Mutating a minibinder against an Oceanicoccus alpha/beta hydrolase

The starting design was a 65-residue helical minibinder, resting mainly with its first and fourth helices against an alpha/beta hydrolase fold-5 domain-containing protein from Oceanicoccus.

Target sequence: MVAGAAFSFGWLGNELTTKTHASEEALASLASSDAVVISEQRWITFTPTSKVPKTGFIFYPCALCDARGFAPLLKEIAATGFLVVLVPMPSNFAIFDADRALEVKQTFPAIEHWVIGGHSMGGGSSAMFLHSHPDNTDGLLMWDSFTYESYNISEQSLPVLTIYGDSHHSPERPAQFEEAKQYMPPHARYQVIAGGDHFQFGHFRAEDIAHRTTATIPREQQHQQIIAHSVAFLTAIEQGTR

Starting binder: EKMTKSELKKFLKILAKFFAGLDEEIADVLKDPKNQETIDKAVDNNSSKEDIIKVIEKILKENLK

The predicted pose of the binder on its target:
Amino acid sequence: MVAGAAFSFGWLGNELTTKTHASEEALASLASSDAVVISEQRWITFTPTSKVPKTGFIFYPCALCDARGFAPLLKEIAATGFLVVLVPMPSNFAIFDADRALEVKQTFPAIEHWVIGGHSMGGGSSAMFLHSHPDNTDGLLMWDSFTYESYNISEQSLPVLTIYGDSHHSPERPAQFEEAKQYMPPHARYQVIAGGDHFQFGHFRAEDIAHRTTATIPREQQHQQIIAHSVAFLTAIEQGTR
Amino acid sequence: EKMTKSELKKFLKILAKFFAGLDEEIADVLKDPKNQETIDKAVDNNSSKEDIIKVIEKILKENLK
Repeated sequence: MVAGAAFSFGWLGNELTTKTHASEEALASLASSDAVVISEQRWITFTPTSKVPKTGFIFYPCALCDARGFAPLLKEIAATGFLVVLVPMPSNFAIFDADRALEVKQTFPAIEHWVIGGHSMGGGSSAMFLHSHPDNTDGLLMWDSFTYESYNISEQSLPVLTIYGDSHHSPERPAQFEEAKQYMPPHARYQVIAGGDHFQFGHFRAEDIAHRTTATIPREQQHQQIIAHSVAFLTAIEQGTR
Repeated sequence: EKMTKSELKKFLKILAKFFAGLDEEIADVLKDPKNQETIDKAVDNNSSKEDIIKVIEKILKENLK
């Protein structure tokens, strides 16, 4: 109960430290549908109804963002036949609890293939998890993120996909991204979303992201590409084709 | 278990790299010398990783929109 109480308190603390709020549409998407059953307990779990899933996707959210902002995308991914586990983090800082995936895997022992990943800091925290637990998952799926020297995973054998936008505020971002590739497995794949930006990887309130928006494509178009590439990666993992 | 001062500083550099690449608004708040002084004092007081996290959280709550 101590661990559960600490997470319940941290979940309340996450509301107090949230600077990037889930949109009304994202919050509404948390209602279960005929295609996806959603459970909001310790984690937010998206369970497909079309089949018993054999592949799970553990998702770590960005810093100071409401994890529920990812629900519209993760629900659509789950609807194609995957278990998706969205892991809200203490104080909205995934780097502080990167090992949570061990407990998720233990909770769903029937899942045969696991992919870990996340957005921004959550993506970096998923690489941090793999650095501490080499090849513990069957794939790494990063949304607009990278790792760095301290969490070097270049020697690991698992498939890796990084989906990223090329529309940035910072002129340093492209060079930082290229530098970070040396700390990834050499077989890692990089999928650009032309005109995509950082915060259009989620579904957030416009007033919270307006001053940070650089996208040249509509959010729906960016989301469709993220979902398509993520589903293709998860499908390849399940089929053993990498 | 408590981290050494050197380990805490390494952790803070890692965190700063994530924000510098991923969220400039947060990076700017943390780069402010006043906020750096507050963090440095917390490190000097043998604070744990969890204690440093709470200091950073407070700084961000007070300085972000």

All structures and binding outcomes here were computed, and none was measured. On the binder's first helix, Phe11, Phe18 and Phe19 covered a hydrophobic stretch including target Phe93, Ile95, Phe96 and Met121, while Leu22 reached target His198. Binder Asp23, in the following loop, formed a salt bridge with target Arg212. Each variant was made from the best design so far, the working design, and compared with it.

Gly21→Leu/Glu57→His was predicted to enhance affinity and became the working design. Leu21 kept glycine's backbone hydrogen bond to target Arg173 and added packing on target Phe146, Arg173 and Gln176. His57 still hydrogen-bonded to target Ser91, through that residue's backbone, and also touched target Phe93. Either new side chain could have helped by covering more surface.

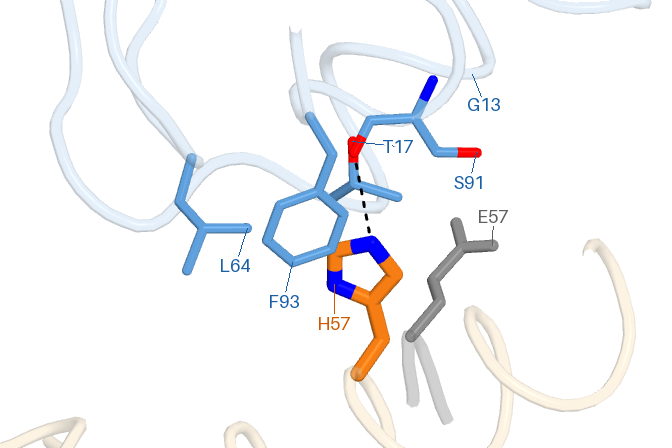
Glu57→His near target Thr17, Ser91 and Phe93, with the old side chain gray, the new one orange and target residues blue. Throughout, dashed lines are the polar contacts of just the one model drawn; the text counts only contacts that most of the models share.

Met3→Gln/Asp23→Leu was computed to be strongly unfavorable and was discarded. No reliable binding arrangement emerged. Met3 had made no consistent target contact, so suspicion fell on Leu23, which could not replace aspartate's salt bridge to target Arg212.

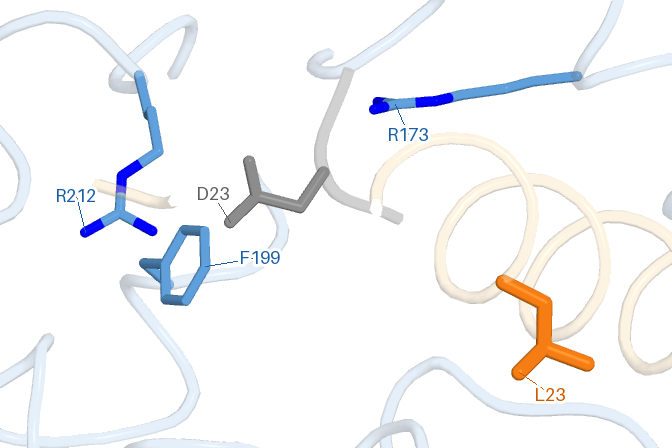
Asp23→Leu, overlaid on the earlier pose, near target Arg173, Phe199 and Arg212.

With Phe19→Tyr/Leu21→Val/Glu25→Asn, predicted binding was far weaker, and the variant was dropped. It could not be placed with confidence. Phe19 had sat against target Ala63, Phe93 and Met121, where an added hydroxyl might be hard to bury, but valine also shortened the reach of position 21, and asparagine removed a charge.

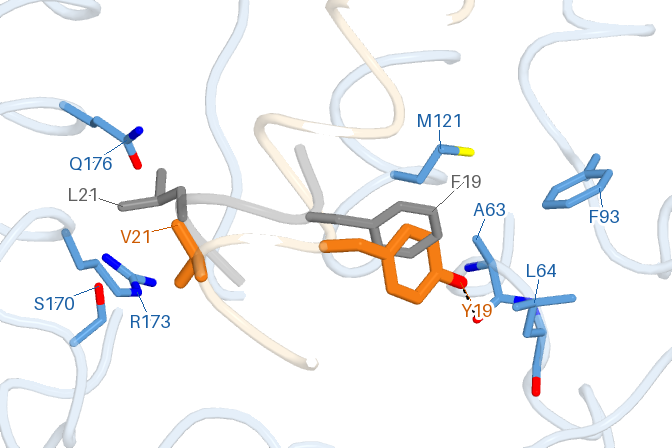
Leu21→Val and Phe19→Tyr with target Ala63, Phe93, Met121, Arg173 and Gln176.

Lys10→Glu/Leu15→Ile/Phe18→Gln was expected to enhance affinity greatly and was carried forward. Glu10 hydrogen-bonded to target Ser150, which lysine had only grazed. Ile15 stayed on target Phe93 and Ile95 while trading Met121 for Phe96. Gln18 gave up phenylalanine's broad packing for a hydrogen bond to target Ser120. That pocket may suit a polar group, although the gain belonged to the three mutations together.

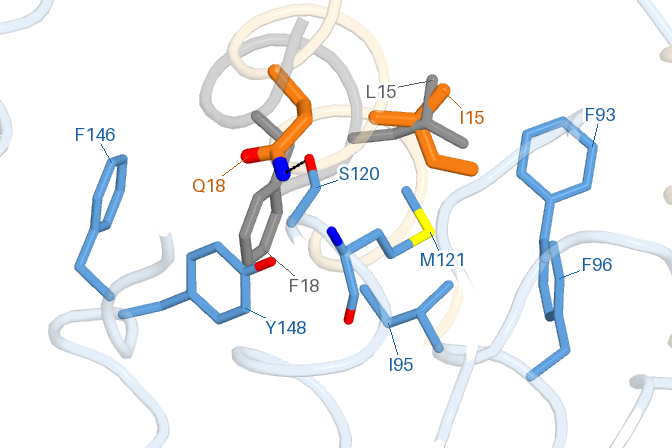
Phe18→Gln and Leu15→Ile with target Phe93, Ile95, Phe96, Ser120 and Met121.

Lys9→Arg/Phe11→Ala gave higher predicted affinity and was kept. Position 9 stayed clear of the target. Ala11 retained target Ile95 and Phe96 but lost Met128 and Tyr151, while binder Ile15 reached target Met121 and Gln18 bonded to target Tyr148. Removing the ring perhaps let the helix settle more comfortably.

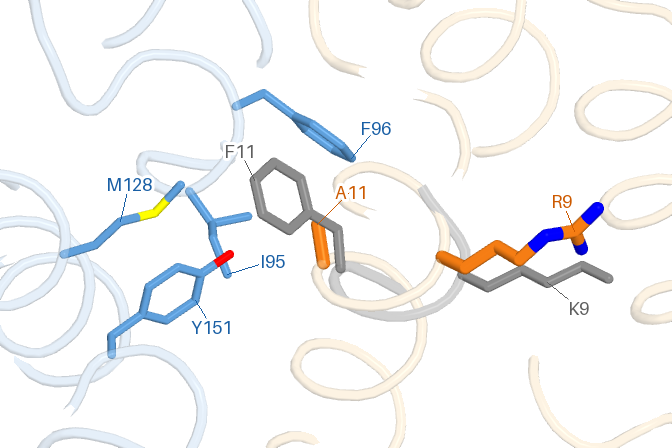
Phe11→Ala and Lys9→Arg with target Ile95, Phe96, Met128 and Tyr151.

Asp23→Ala/Ile26→Arg was predicted to destabilize the complex severely and was rejected. Asp23 had by then bridged both target Lys19 and Arg212, and alanine engaged neither. Arg26 also put a positive charge beside target Lys19. Binder Glu24 picked up Arg212, apparently without making up for these changes.

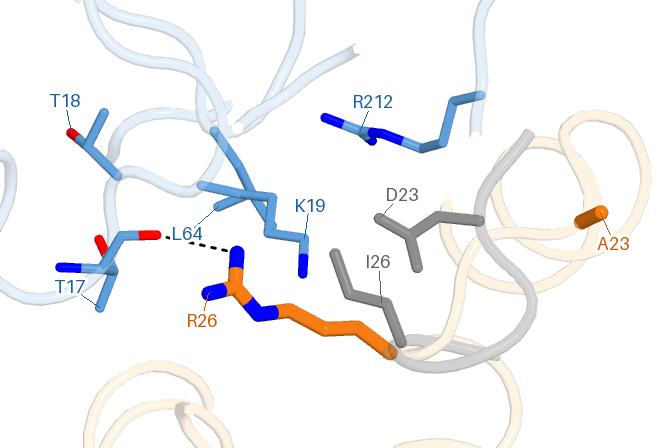
Ile26→Arg and Asp23→Ala with target Lys19, Leu64 and Arg212.

For Glu10→Phe/Asp23→Asn, predicted affinity was much lower, so the working design stood. No dependable complex was modelled. Phenylalanine could not supply the hydrogen bond to target Ser150, and asparagine kept aspartate's shape without its charge. Position 23 again looked sensitive, though it had not been changed alone.

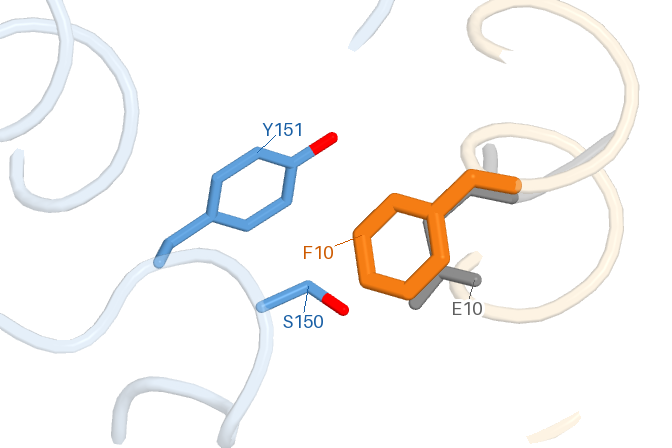
Glu10→Phe beside target Ser150 and Tyr151.

Gln18→Phe/Glu50→Phe/Leu60→Thr was computed to be highly unfavorable and was set aside. The restored Phe18 packed widely, including on target Met121, Phe146 and Tyr148, but lost the hydrogen bond to Tyr148, and the binder shifted. Phe50 touched target Pro90 instead of Trp11, and Thr60 let go of target Thr17 and Leu64. The result fitted a polar preference at position 18 without isolating it.

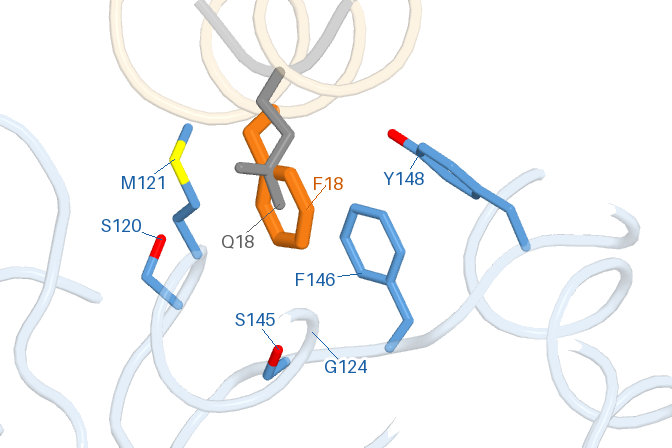
Gln18→Phe among target Ser120, Met121, Phe146 and Tyr148.

Ile15→Phe/Leu22→Thr was expected to reduce affinity sharply and was not retained. Its position on the target was uncertain. Ile15 had nestled among target Phe93, Ile95, Phe96 and Met121, where a ring may have been too bulky. Threonine may also have been too short to replace leucine against target Arg173 and His198.

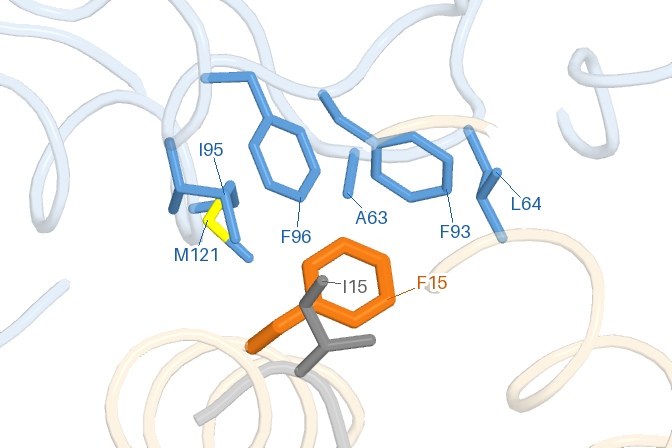
Ile15→Phe among target Phe93, Ile95, Phe96 and Met121.

Phe19→Leu/Leu22→Phe weakened predicted binding and was dropped. Phe22 kept target Arg173 and His198 and added Phe199, but Leu19 only brushed target Ala63, Leu64 and Phe93. Binder His57 also lost its hydrogen bonds to target Thr17. Looser packing at position 19 plausibly outweighed anything the new ring offered.

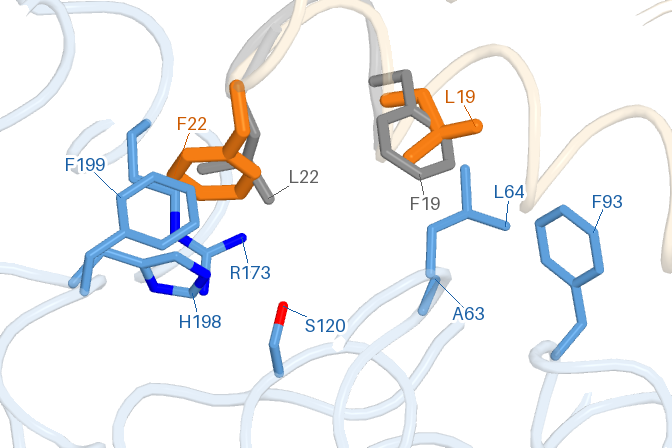
Leu22→Phe and Phe19→Leu with target Ala63, Leu64, Phe93, His198 and Phe199.

Gln18→Asn/Leu22→Trp was predicted to stabilize the complex and became the working design. Asn18 stayed on target Met121 and hydrogen-bonded to Ser120 in place of Tyr148. Trp22 extended leucine's contacts to target His168 and Phe199, and binder Phe19 regained target Phe93. The shorter amide and larger ring may have complemented each other, so neither could be credited alone.

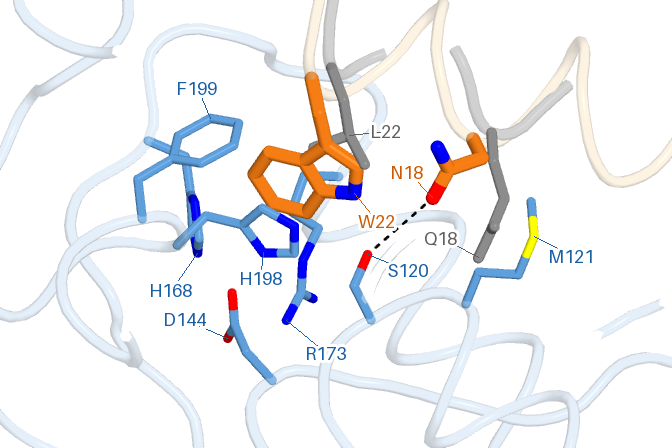
Leu22→Trp and Gln18→Asn with target Ser120, Met121, His168, His198 and Phe199.

Predicted binding was stronger with Leu12→Val/Asn45→Ala/Ile53→Ala, which was carried forward. Positions 12 and 45 had no lasting target contact before or after. Ala53 kept target Phe96 but lost Trp11 and Ser91, while binder Ile52 gained target Phe96 and His57 packed on target Ser91. The fourth helix may have reseated, but the contacts did not clearly explain the gain.

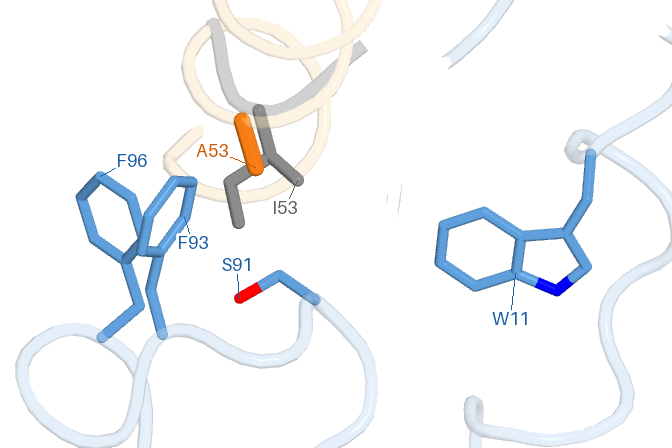
Ile53→Ala with target Trp11, Ser91, Phe93 and Phe96.

Leu21→Ser/Trp22→Gln/Ile26→His lowered predicted affinity and was discarded. Ser21 hydrogen-bonded to target Gln176 but lost Phe146. Gln22 bonded to target Ser120 and His198, the latter already a hydrogen-bond partner of the tryptophan, yet left Arg173 and Phe199. His26 stayed against target Lys19. The new polar contacts seemed a poor exchange for the lost packing.

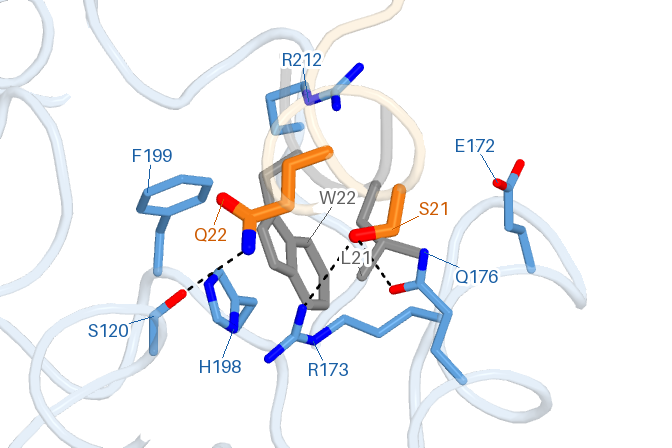
Trp22→Gln and Leu21→Ser with target Ser120, Arg173, Gln176, His198 and Phe199.

Leu21→Asn/Trp22→Gln was computed to be unfavorable and was likewise left behind. Asn21 bonded to target Gln176 but lost Phe146 and Arg173, Gln22 held only its hydrogen bond to target His198, and binder Asn18 lost its bond to target Ser120. With Ile26 untouched, this pointed more directly to a preference for hydrophobic bulk across positions 21 and 22.

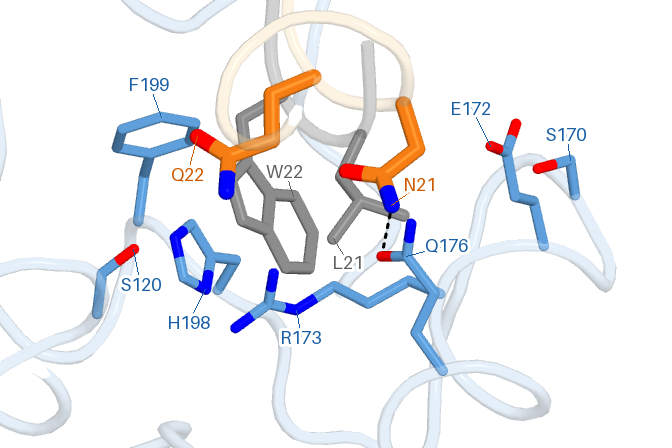
Trp22→Gln and Leu21→Asn with target Glu172, Arg173, Gln176, His198 and Phe199.

Lys58→Arg/Leu60→Lys was expected to reduce affinity drastically and was rejected. No convincing bound structure was obtained. Lys58 had only skimmed target Asn14 and Glu15, and Leu60 target Leu16 and Leu64, so lost contacts explained little. A lysine at position 60 may have put charge in a hydrophobic spot or disturbed the binder's own packing.

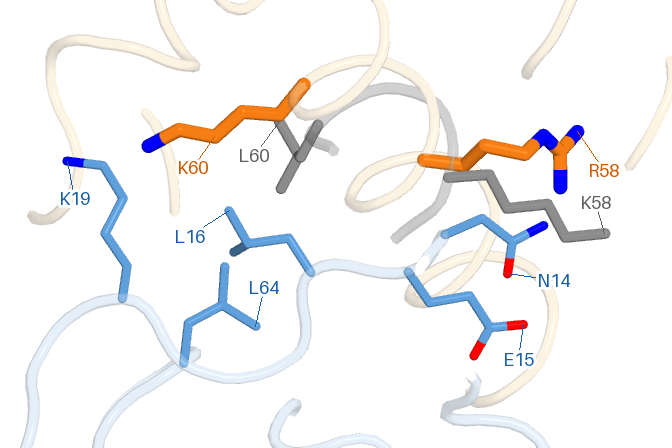
Leu60→Lys and Lys58→Arg, overlaid on the earlier pose, near target Asn14, Glu15, Leu16 and Leu64.

With Ile14→Leu/Phe19→Ile, predicted affinity was lower, and the working design was unchanged. Leu14 kept the same partners, target Ile95, Tyr148 and Tyr151. Ile19 lost target Ala63 and made only marginal contact with Leu64 and Phe93. As with leucine earlier, an aliphatic side chain appeared to underfill the space that phenylalanine occupied.

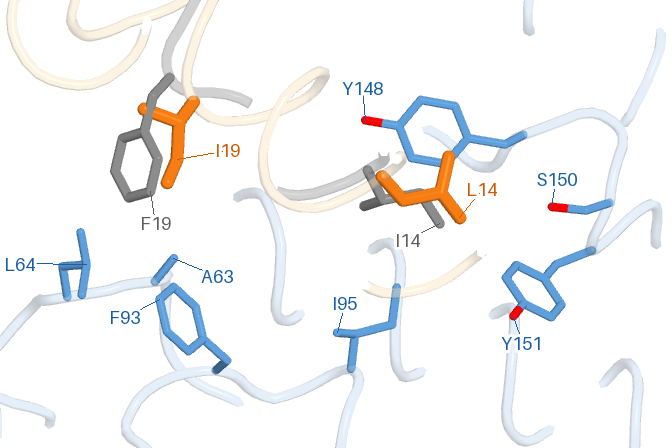
Ile14→Leu and Phe19→Ile with target Ala63, Leu64, Phe93, Ile95, Tyr148 and Tyr151.

The best design overall was the one completed by Leu12→Val/Asn45→Ala/Ile53→Ala. Its interface was modelled with confidence, and its predicted binding was far stronger than that of the start. In all, it carried Lys9→Arg/Lys10→Glu/Phe11→Ala/Leu12→Val/Leu15→Ile/Phe18→Asn/Gly21→Leu/Leu22→Trp/Asn45→Ala/Ile53→Ala/Glu57→His.

Final binder: EKMTKSELREAVKIIAKNFALWDEEIADVLKDPKNQETIDKAVDANSSKEDIAKVIHKILKENLK

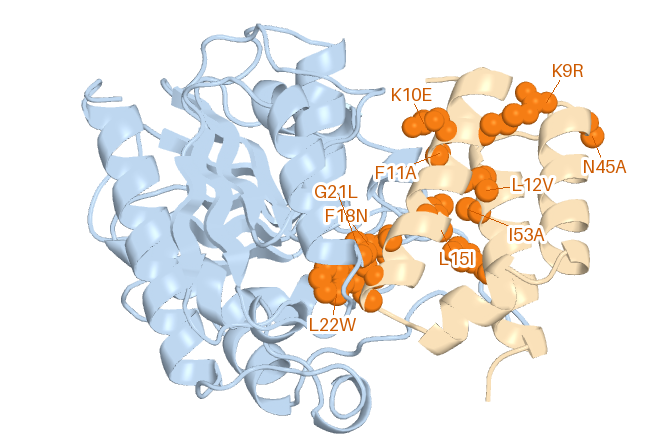
The whole final complex, with the target pale blue, the binder pale orange and side chains that differ from the start as orange spheres.

Because every variant combined mutations, the preferences at single positions remain inferences. The predictions favor a first helix that sets Ile14, Ile15 and Phe19 on the hydrophobic surface around target Leu64, Phe93, Ile95 and Tyr148, with small alanines at binder positions 11 and 53 beside target Phe96. They favor a polar amide at position 18 near target Ser120, then Leu21 and Trp22 to cover target Phe146, Arg173, His198 and Phe199. At the edges, they favor Glu10 bonding to target Ser150, a negative Asp23 between target Lys19 and Arg212, and His57 against target Thr17, Ser91 and Phe93.

The changes to avoid, on the same predictions, are removing the charge at binder position 23, replacing Phe19, making positions 21 and 22 smaller and polar, and putting a polar or charged residue at position 60. Large rings at positions 15 and 18 and a positive charge facing target Lys19 also looked risky.